Nanobody swaps against a DUF3060 protein

The target is a DUF3060 domain-containing protein from Mycobacteriaceae.

Target sequence: MKWSALAGVLLGLGAGSLGAAASVHAVPGDIHIYGVHETHVLDCNGGTLFINGVNLTIHAMGTCYAVTTQGSQNTVIADTILNDVTVYGYDTTVYYHNGDPLLFDRGRELGMTNRLQRVPA

Starting nanobody, numbered sequentially along the chain: EVQLVESGGGLVQPGGSLRLSCAASGVTSSNNVMGWFRQAPGKGREFVATHFNFLGVVRTNYADSVKGRFTISRDNAGNSVYLQMNSLRAEDTAVYYCLFLVFPISGRPGVYDYWGQGTQVTVSS

Predicted starting complex, target first:
């Protein structure tokens, strides 16, 4: 049984329970991240990434169908985003290397500043 | 269901002050944006000020045209937002609308924007 290896990959590094760094996981379907001052490394695996937090840093590997963020001071660095990026907040950055998603900066409509753009790998 | 009631509009001379109020009912989450937009005759709706509250982090934002003259504030215990308008000018004449924006938890498109009925502000000699 390889429980300690699986637990270490899926659980032990994620939450700030041990002053921990990011955890890596791939979850079928949609992925929800909630937190404050955390770093996460994950694989979207074709799903939608929902981020609700303050000062989160997310490294989203693989292919995300969409990325939706709420809150403030969040940073998402994605490999591929297919459908859309939607931001409801401020001081949030979403960078992606591949894809041609629709970009919806709802924070800008409310007088807030965000950065949504494709960047070189 | 969220409902918004604005008050505090009226007629004021240039250089005067007004305080607008917007009371929200039916609010169940502290993660939201409240704010003010305005619409002058023959013009589109224009952003004025917002009060953003998410996970206890508060940010206020203002249109350049009102910075230094208008102040948005909010009653954290209640669900009211206020706009203190000082040094009023003729160009501030408009219907002022309260906005309440609820952040979706599921993340699907379809943010719930709630708008008040509007309150008239007229700045005239």
């Amino acid at each position: 049984m390889k429980w300690s290896a699986l637990a270490g990959v899926l659980l032990g590094l994620g939450a700030g329970s041990l002053g921990a760094a990011a955890s890596v996981h791939a979850v079928p379907g949609d992925i929800h991240i909630y937190g404050v001052h955390e770093t996460h490394v994950l694989d979207c695996n074709g799903g939608t990434l929902f981020i609700n937090g303050v000062n989160l840093t997310i490294h989203a590997m693989g292919t995300c169908y969409a990325v939706t963020t709420q809150g403030s001071q969040n940073t998402v660095i994605a490999d591929t985003i297919l459908n859309d990026v939607t931001v409801y907040g401020y001081d949030t950055t979403v960078y992606y290397h591949n894809g041609d998603p629709l970009l919806f900066d709802r924070g800008r409509e409310l007088g807030m500043t965000n950065r949504l753009q494709r960047v070189p790998a | 269901e969220v409902q918004l009631v604005e008050s505090g509009g009226g007629l004021v001379q240039p250089g005067g002050s007004l305080r607008l109020s917007c009371a929200a009912s039916g609010v169940t989450s502290s993660n939201n944006v409240m704010g003010w937009f305005r619409q002058a005759p023959g013009k589109g709706r224009e952003f004025v000020a917002t009060h953003f509250n998410f996970l206890g982090v508060v940010r206020t934002n203002y249109a350049d045209s009102v910075k230094g003259r208008f102040t948005i504030s909010r009653d954290n215990a209640g669900n009211s937002v206020y706009l203190q308008m000082n040094s009023l000018r003729a160009e501030d004449t408009a219907v002022y609308y309260c906005l309440f924006l609820v952040f979706p938890i599921s993340g699907r498109p379809g943010v719930y924007d709630y708008w008040g009925q509007g309150t008239q502000v007229t700045v005239s000699s």

All structures here are computed, and every effect on binding is a prediction drawn from the modelled interface, not a measurement.

The first design makes the swap F103M in the binder's CDR3, and it is expected to help. Phe103 lies against target Gln70 and Tyr88, while methionine keeps only Gln70. Losing a contact does not explain a gain, though the flexible side chain may fit more easily. This design becomes the parent.

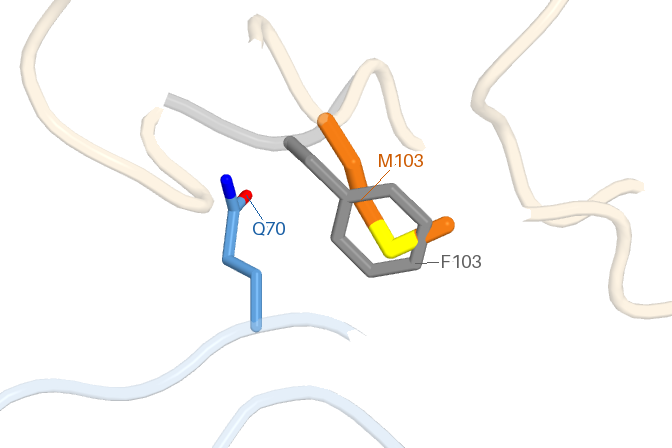
F103M by target Gln70, with the old binder laid onto the new pose (old side chain gray, new orange, target residues blue). Only one of the repeated predictions is pictured each time, with dashes for its possible hydrogen bonds; a bond that most other predictions lack is treated as absent in the text.

Next come F52Y and N53S in CDR2 with I105T and D113R in CDR3, together predicted to boost binding. Binder Tyr52 keeps the packing against target Gly89, Tyr90 and Met112 and now hydrogen-bonds to the Gly71 backbone. Reversing the charge at 113 trades a salt bridge to target Arg106 for one to Glu109. Position 53 still has no steady contact, and 105 stays on target Tyr34. No swap can take sole credit, and all four carry forward.

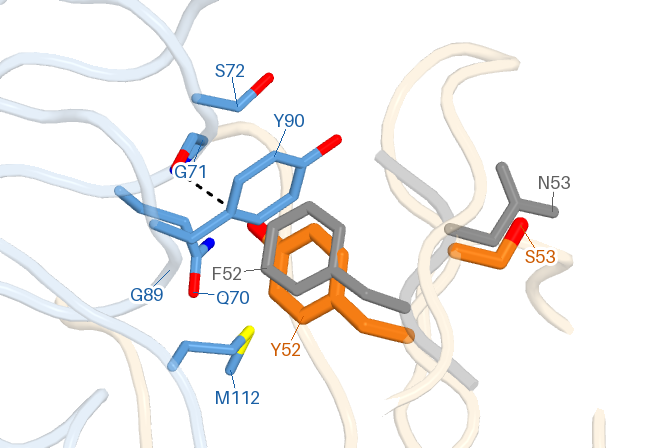
F52Y and N53S, with target Gly71, Gly89, Tyr90 and Met112.

L99A, in CDR3, is expected to hurt. The leucine only grazes target Leu110, and alanine loses even that. The larger side chain may help enclose Leu110 or support its own loop. The parent stays.

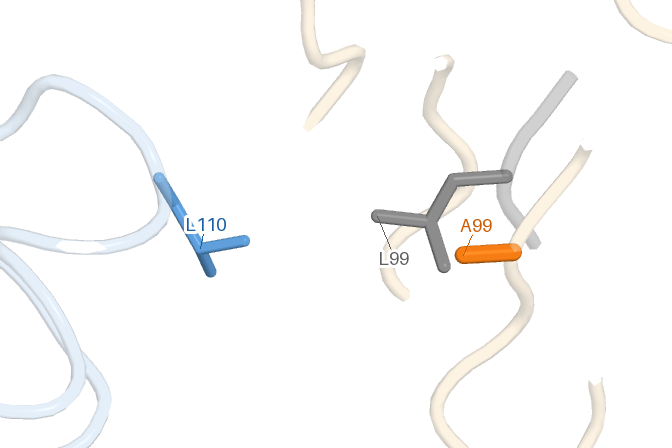
L99A beside target Leu110.

With F54I in CDR2, predicted binding diminishes sharply. Phe54 rests on target Gly53, Gln70 and Gly71, whereas isoleucine just brushes Asn52, Val54, Gln70 and Gly71. The pose shifts, and binder Pro109 leaves target Thr68 and Tyr88. A flat ring probably suits these glycine-containing strands better than a branched chain does, and Phe54 is kept.

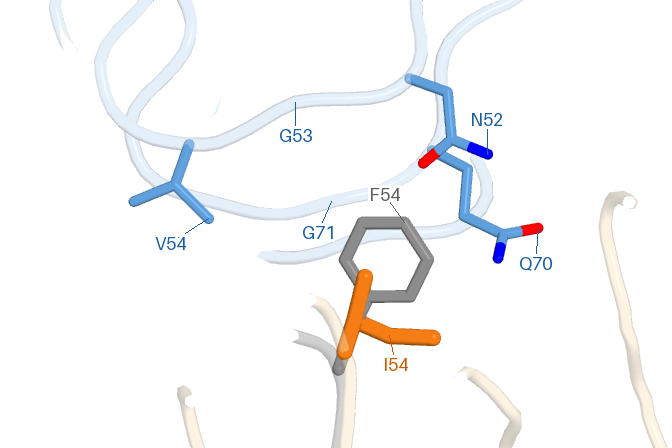
F54I among target Asn52, Gly53, Val54, Gln70 and Gly71.

A design combining T50R and L55I in CDR2 with P109I and G110E in CDR3 is expected to hurt badly. In the parent, Thr50 holds target Leu110, Leu55 covers Tyr34, Gly53 and Val54, Pro109 meets Thr68, Gln70 and Tyr88, and Gly110 skims Tyr88. The variant cannot be placed reliably on the target, so there are no new contacts to identify a culprit. It is dropped.

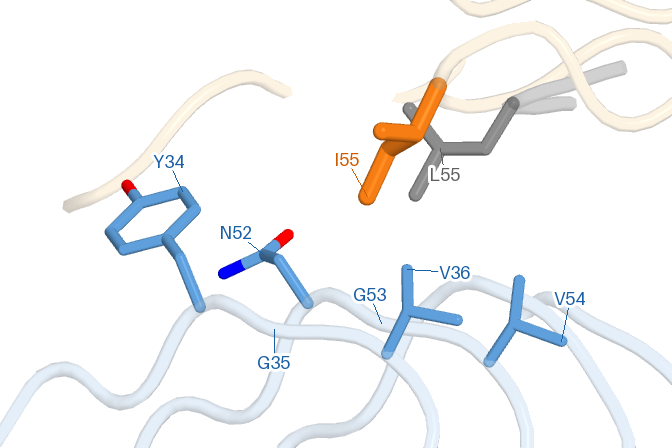
L55I, with target Tyr34, Gly53 and Val54.

T50D alone is predicted to diminish binding greatly. Binder Thr50 lies against target Leu110 and hydrogen-bonds to its backbone; with aspartate, no dependable pose emerges. A charge is probably costly beside this nonpolar side chain, which would also fit the design containing T50R. Threonine stays.

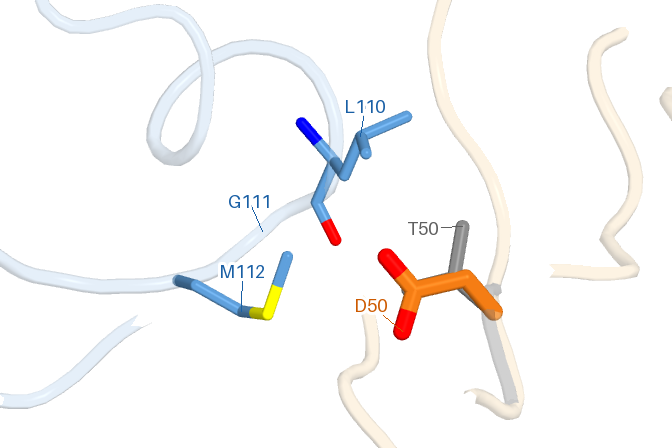
T50D laid onto the parent's pose, by target Leu110, Gly111 and Met112.

G110W, in CDR3, leaves predicted binding about level. Where glycine hardly reaches target Tyr88, tryptophan spreads over Tyr88, Arg106, Gly107 and Leu110. However, binder Arg108 loses target Phe50, and binder Pro109 loses Thr68. The gains and losses may cancel, and the swap is not kept.

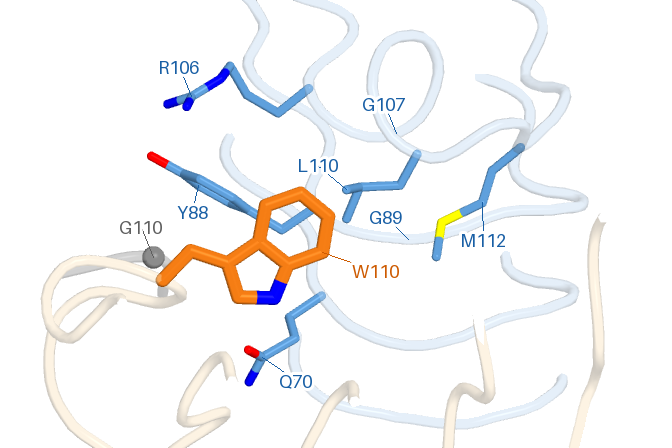
G110W near target Tyr88, Arg106, Gly107 and Leu110.

In CDR1, V33W is expected to hurt severely. Valine touches only target Leu110, while tryptophan also reaches Tyr88, Gly89, Gly107 and Met112. The binder shifts, and its framework residues Phe47 and Asn61 come off target Gly111. Despite its wider reach, the ring seems too bulky for the original fit. Val33 remains.

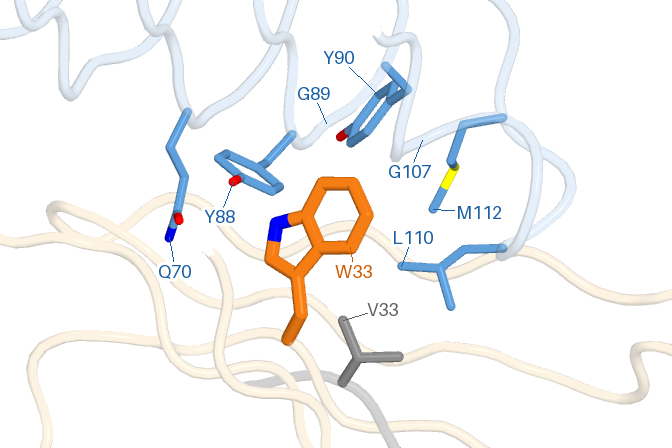
V33W among target Tyr88, Gly89, Gly107, Leu110 and Met112.

The CDR3 swap L101S is predicted to make little difference. Serine gives up the leucine's glancing contact with target Leu110, which apparently contributes little in this parent. The swap is not adopted.

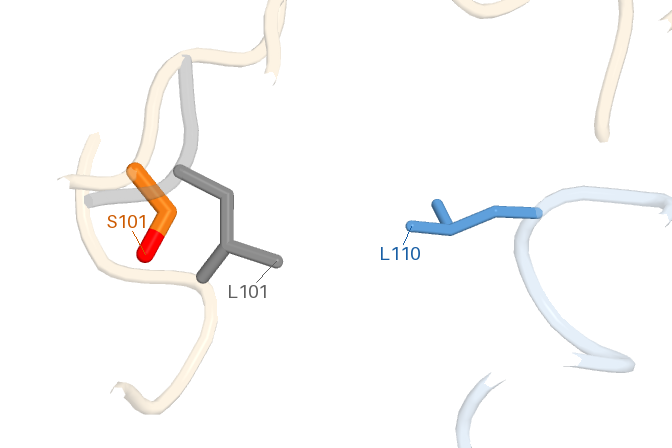
L101S beside target Leu110.

For T105L, also in CDR3, the expected effect is roughly neutral. Leucine keeps target Tyr34 and adds Asn52, but binder Phe54 loses target Gly53 and binder Met103 loses Gln70. This looks like an even trade, and the parent stands.

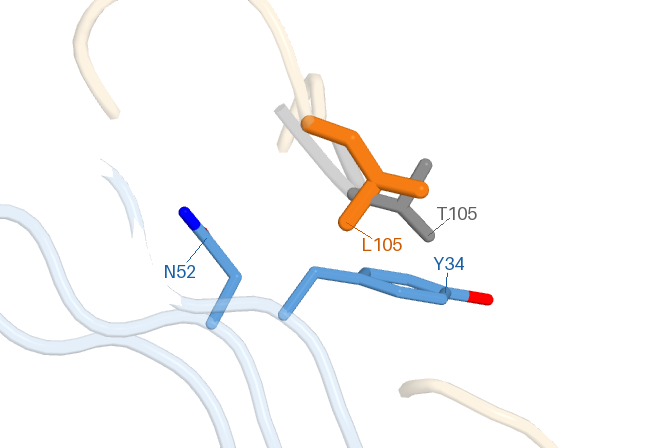
T105L with target Tyr34 and Asn52.

Back in CDR2, F54M is predicted to diminish binding steeply. Methionine retains target Gln70 and Gly71 and exchanges Gly53 for Asn52. So modest a change in contacts does not explain the loss, but taken with F54I it suggests that the aromatic ring itself matters. Phe54 stays.

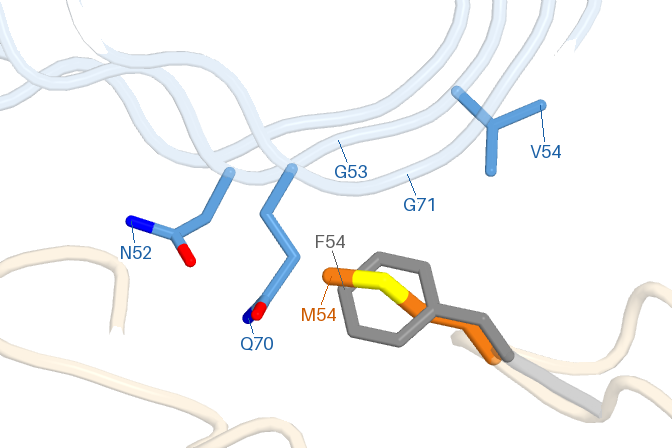
F54M by target Asn52, Gly53, Gln70 and Gly71.

Y52F, S53K, M103F and R113E, spanning CDR2 and CDR3, are together expected to hurt greatly. Binder Phe52 still packs but cannot hydrogen-bond to target Gly71, and Glu113 loses the salt bridge to target Glu109. Lys53 finds no steady partner, while Phe103 regains target Tyr88. Binder Pro109 trades target Thr68 and Gln70 for His32, and binder Arg108 leaves Phe50. The lost polar bonds are plausible causes, though neither is isolated here. Nothing carries forward.

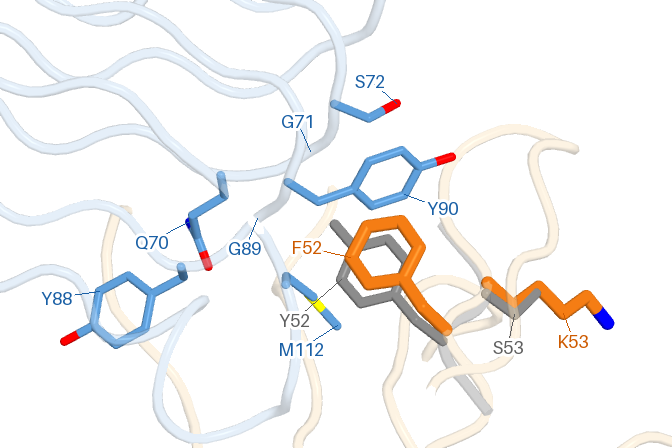
Y52F and S53K, with target Gly71, Ser72, Tyr90 and Met112.

G110M, in CDR3, is predicted to boost binding strongly. Glycine grazes target Tyr88, and methionine only skims Tyr88 and Gln70, so direct contact explains little. Elsewhere, binder Tyr52 gains a hydrogen bond to target Gln70 and binder Asn61 reaches Met112, although Phe54 loses target Gly53. Methionine may settle the loop in a way that tryptophan does not. This design is the new parent.

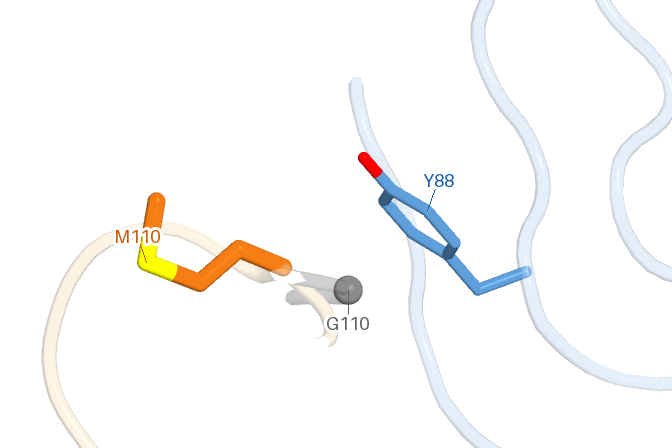
G110M beside target Tyr88.

On its own, Y52F is expected to hurt substantially. The ring still sits against target Tyr90 and Met112, and now packs against Gly71 and Ser72, but the hydrogen bonds to Gln70 and the Gly71 backbone disappear. Binder Asn61 also loses target Met112. Since only a hydroxyl is removed, its bonds are the likely reason. Tyr52 is retained.

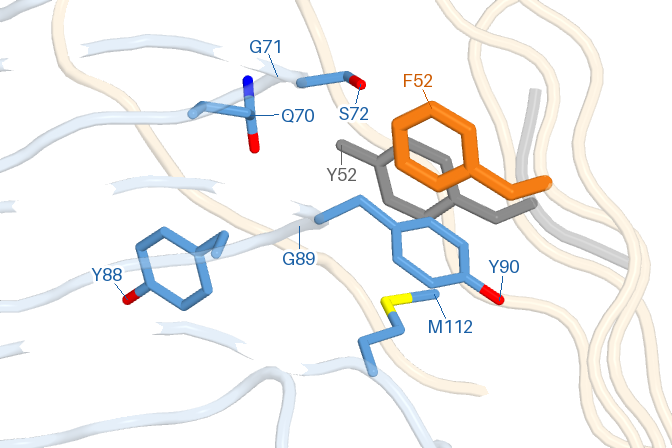
Y52F among target Gln70, Gly71, Ser72, Tyr90 and Met112.

Combining L55I in CDR2 with S106G, R108Y and M110L in CDR3 greatly diminishes predicted binding. In the parent, Leu55 covers target Tyr34, Gly53 and Val54, Arg108 leans on target Phe50, Met110 makes only light contact, and Ser106 has no steady partner. The variant has no trustworthy pose, leaving the cause unresolved, and it is set aside.

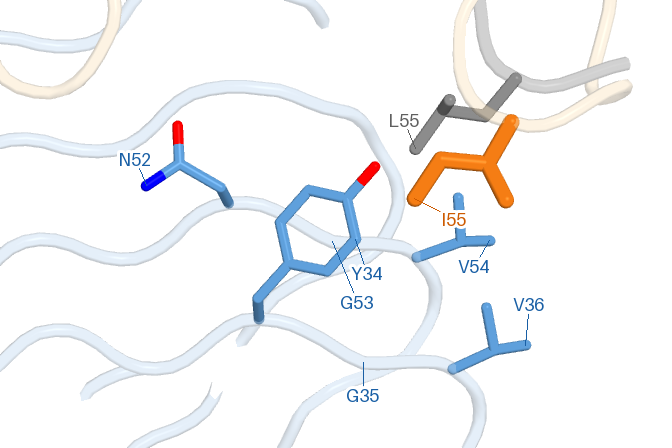
L55I near target Tyr34, Gly53 and Val54.

The next design joins V57D in CDR2 to G107L, P109F and M110L in CDR3, and is expected to hurt badly. In a shifted pose, Asp57 keeps target Val54 and adds hydrogen bonds to Ser72, Gln73 and Tyr90. Binder position 107 loses its backbone bond to target Asn52, Phe109 gains Asn52 but loses Tyr88, and the new leucines merely brush target Val9 and Leu6. Binder Tyr52 also loses its Gln70 bond. Disturbing CDR3 may outweigh the added bonds, and the parent stays.

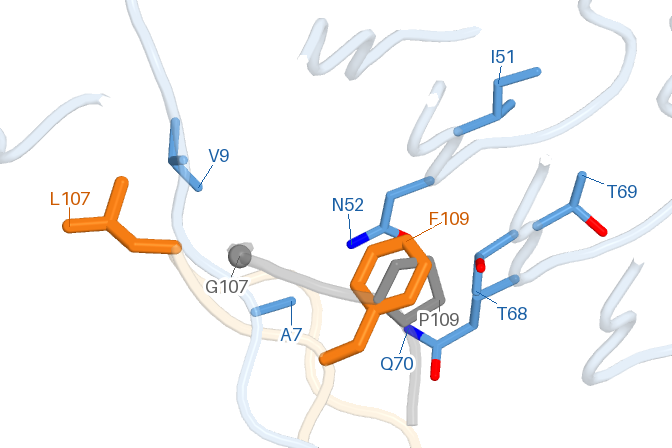
P109F and G107L near target Val9, Asn52, Thr68 and Gln70, with the old binder laid onto the new pose.

P104H, in CDR3, is predicted to diminish binding. Proline lightly touches target Asn52, while histidine bonds through its backbone to target Gln70. Meanwhile binder Tyr52 loses its own Gln70 bond, and binder Asn61 and Pro109 lose target Met112 and Thr69, respectively. Proline may hold the loop in a more useful shape, and it is kept.

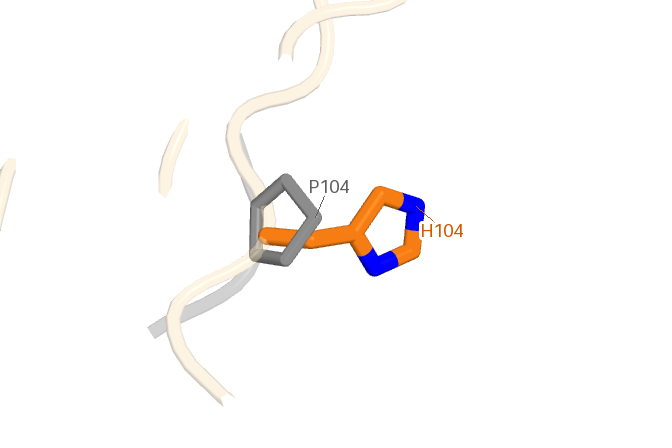
P104H, with no target residue close enough to draw.

T50S, F54L and R59H in CDR2, with G107S in CDR3, are expected to hurt severely. Ser50 preserves both interactions with target Leu110, but Leu54 loses target Gln70. His59 keeps target Tyr90 and trades the Asp91 salt bridge for a hydrogen bond to Ser72, while Ser107 loses the bond to target Asn52. The pose moves, and binder Tyr52 loses its Gln70 bond and Tyr90 packing. The other swaps at 54 make F54L a suspect, but it is not isolated. The design is dropped.

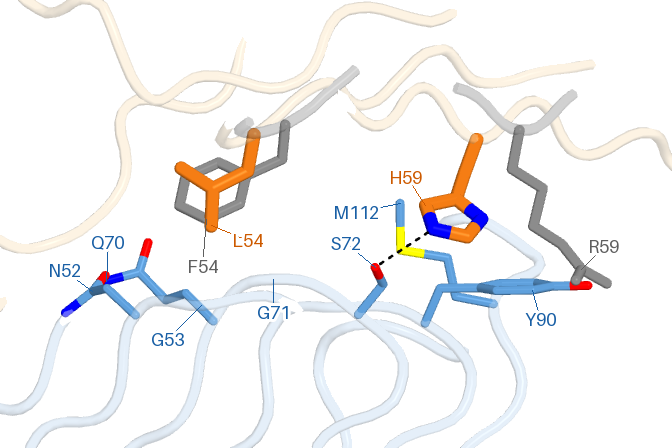
F54L and R59H, with target Asn52, Gln70, Gly71, Ser72 and Tyr90.

The best design overall carries F52Y, N53S, M103 from F103M, I105T, G110M and D113R. It is predicted to bind far better than the start, with a confidently modelled interface.

Final sequence: EVQLVESGGGLVQPGGSLRLSCAASGVTSSNNVMGWFRQAPGKGREFVATHYSFLGVVRTNYADSVKGRFTISRDNAGNSVYLQMNSLRAEDTAVYYCLFLVMPTSGRPMVYRYWGQGTQVTVSS

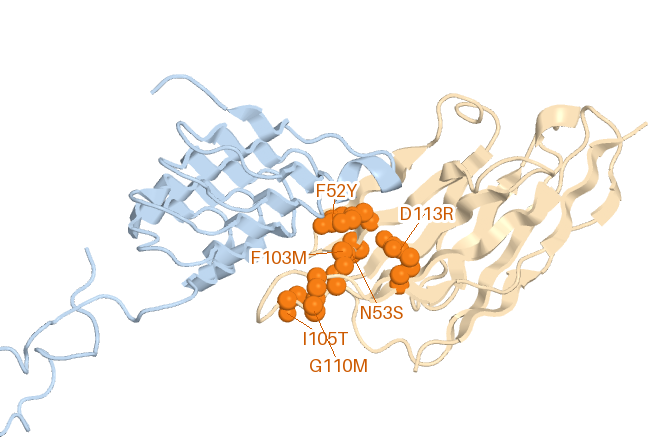
The final complex, with the target pale blue, the binder pale orange and side chains changed from the start as orange spheres.

The predictions favor an aromatic CDR2 over the target's strands: Tyr52, whose hydroxyl bonds to target Gln70 and Gly71, and Phe54, which neither isoleucine nor methionine replaces. Around target Leu110, they favor compact, uncharged Val33 and Thr50, alongside binder Phe37, Phe47 and Leu99.

In CDR3, they favor methionine at 103 and 110 and proline at 104. The best design also has Gly107 bonding to target Asn52, Pro109 against the strands, and salt bridges from binder Arg59 and Arg113 to target Asp91 and Glu109, though none of these is tested alone. The predictions argue against charge at 50, great bulk at 33, and new contacts that displace existing ones.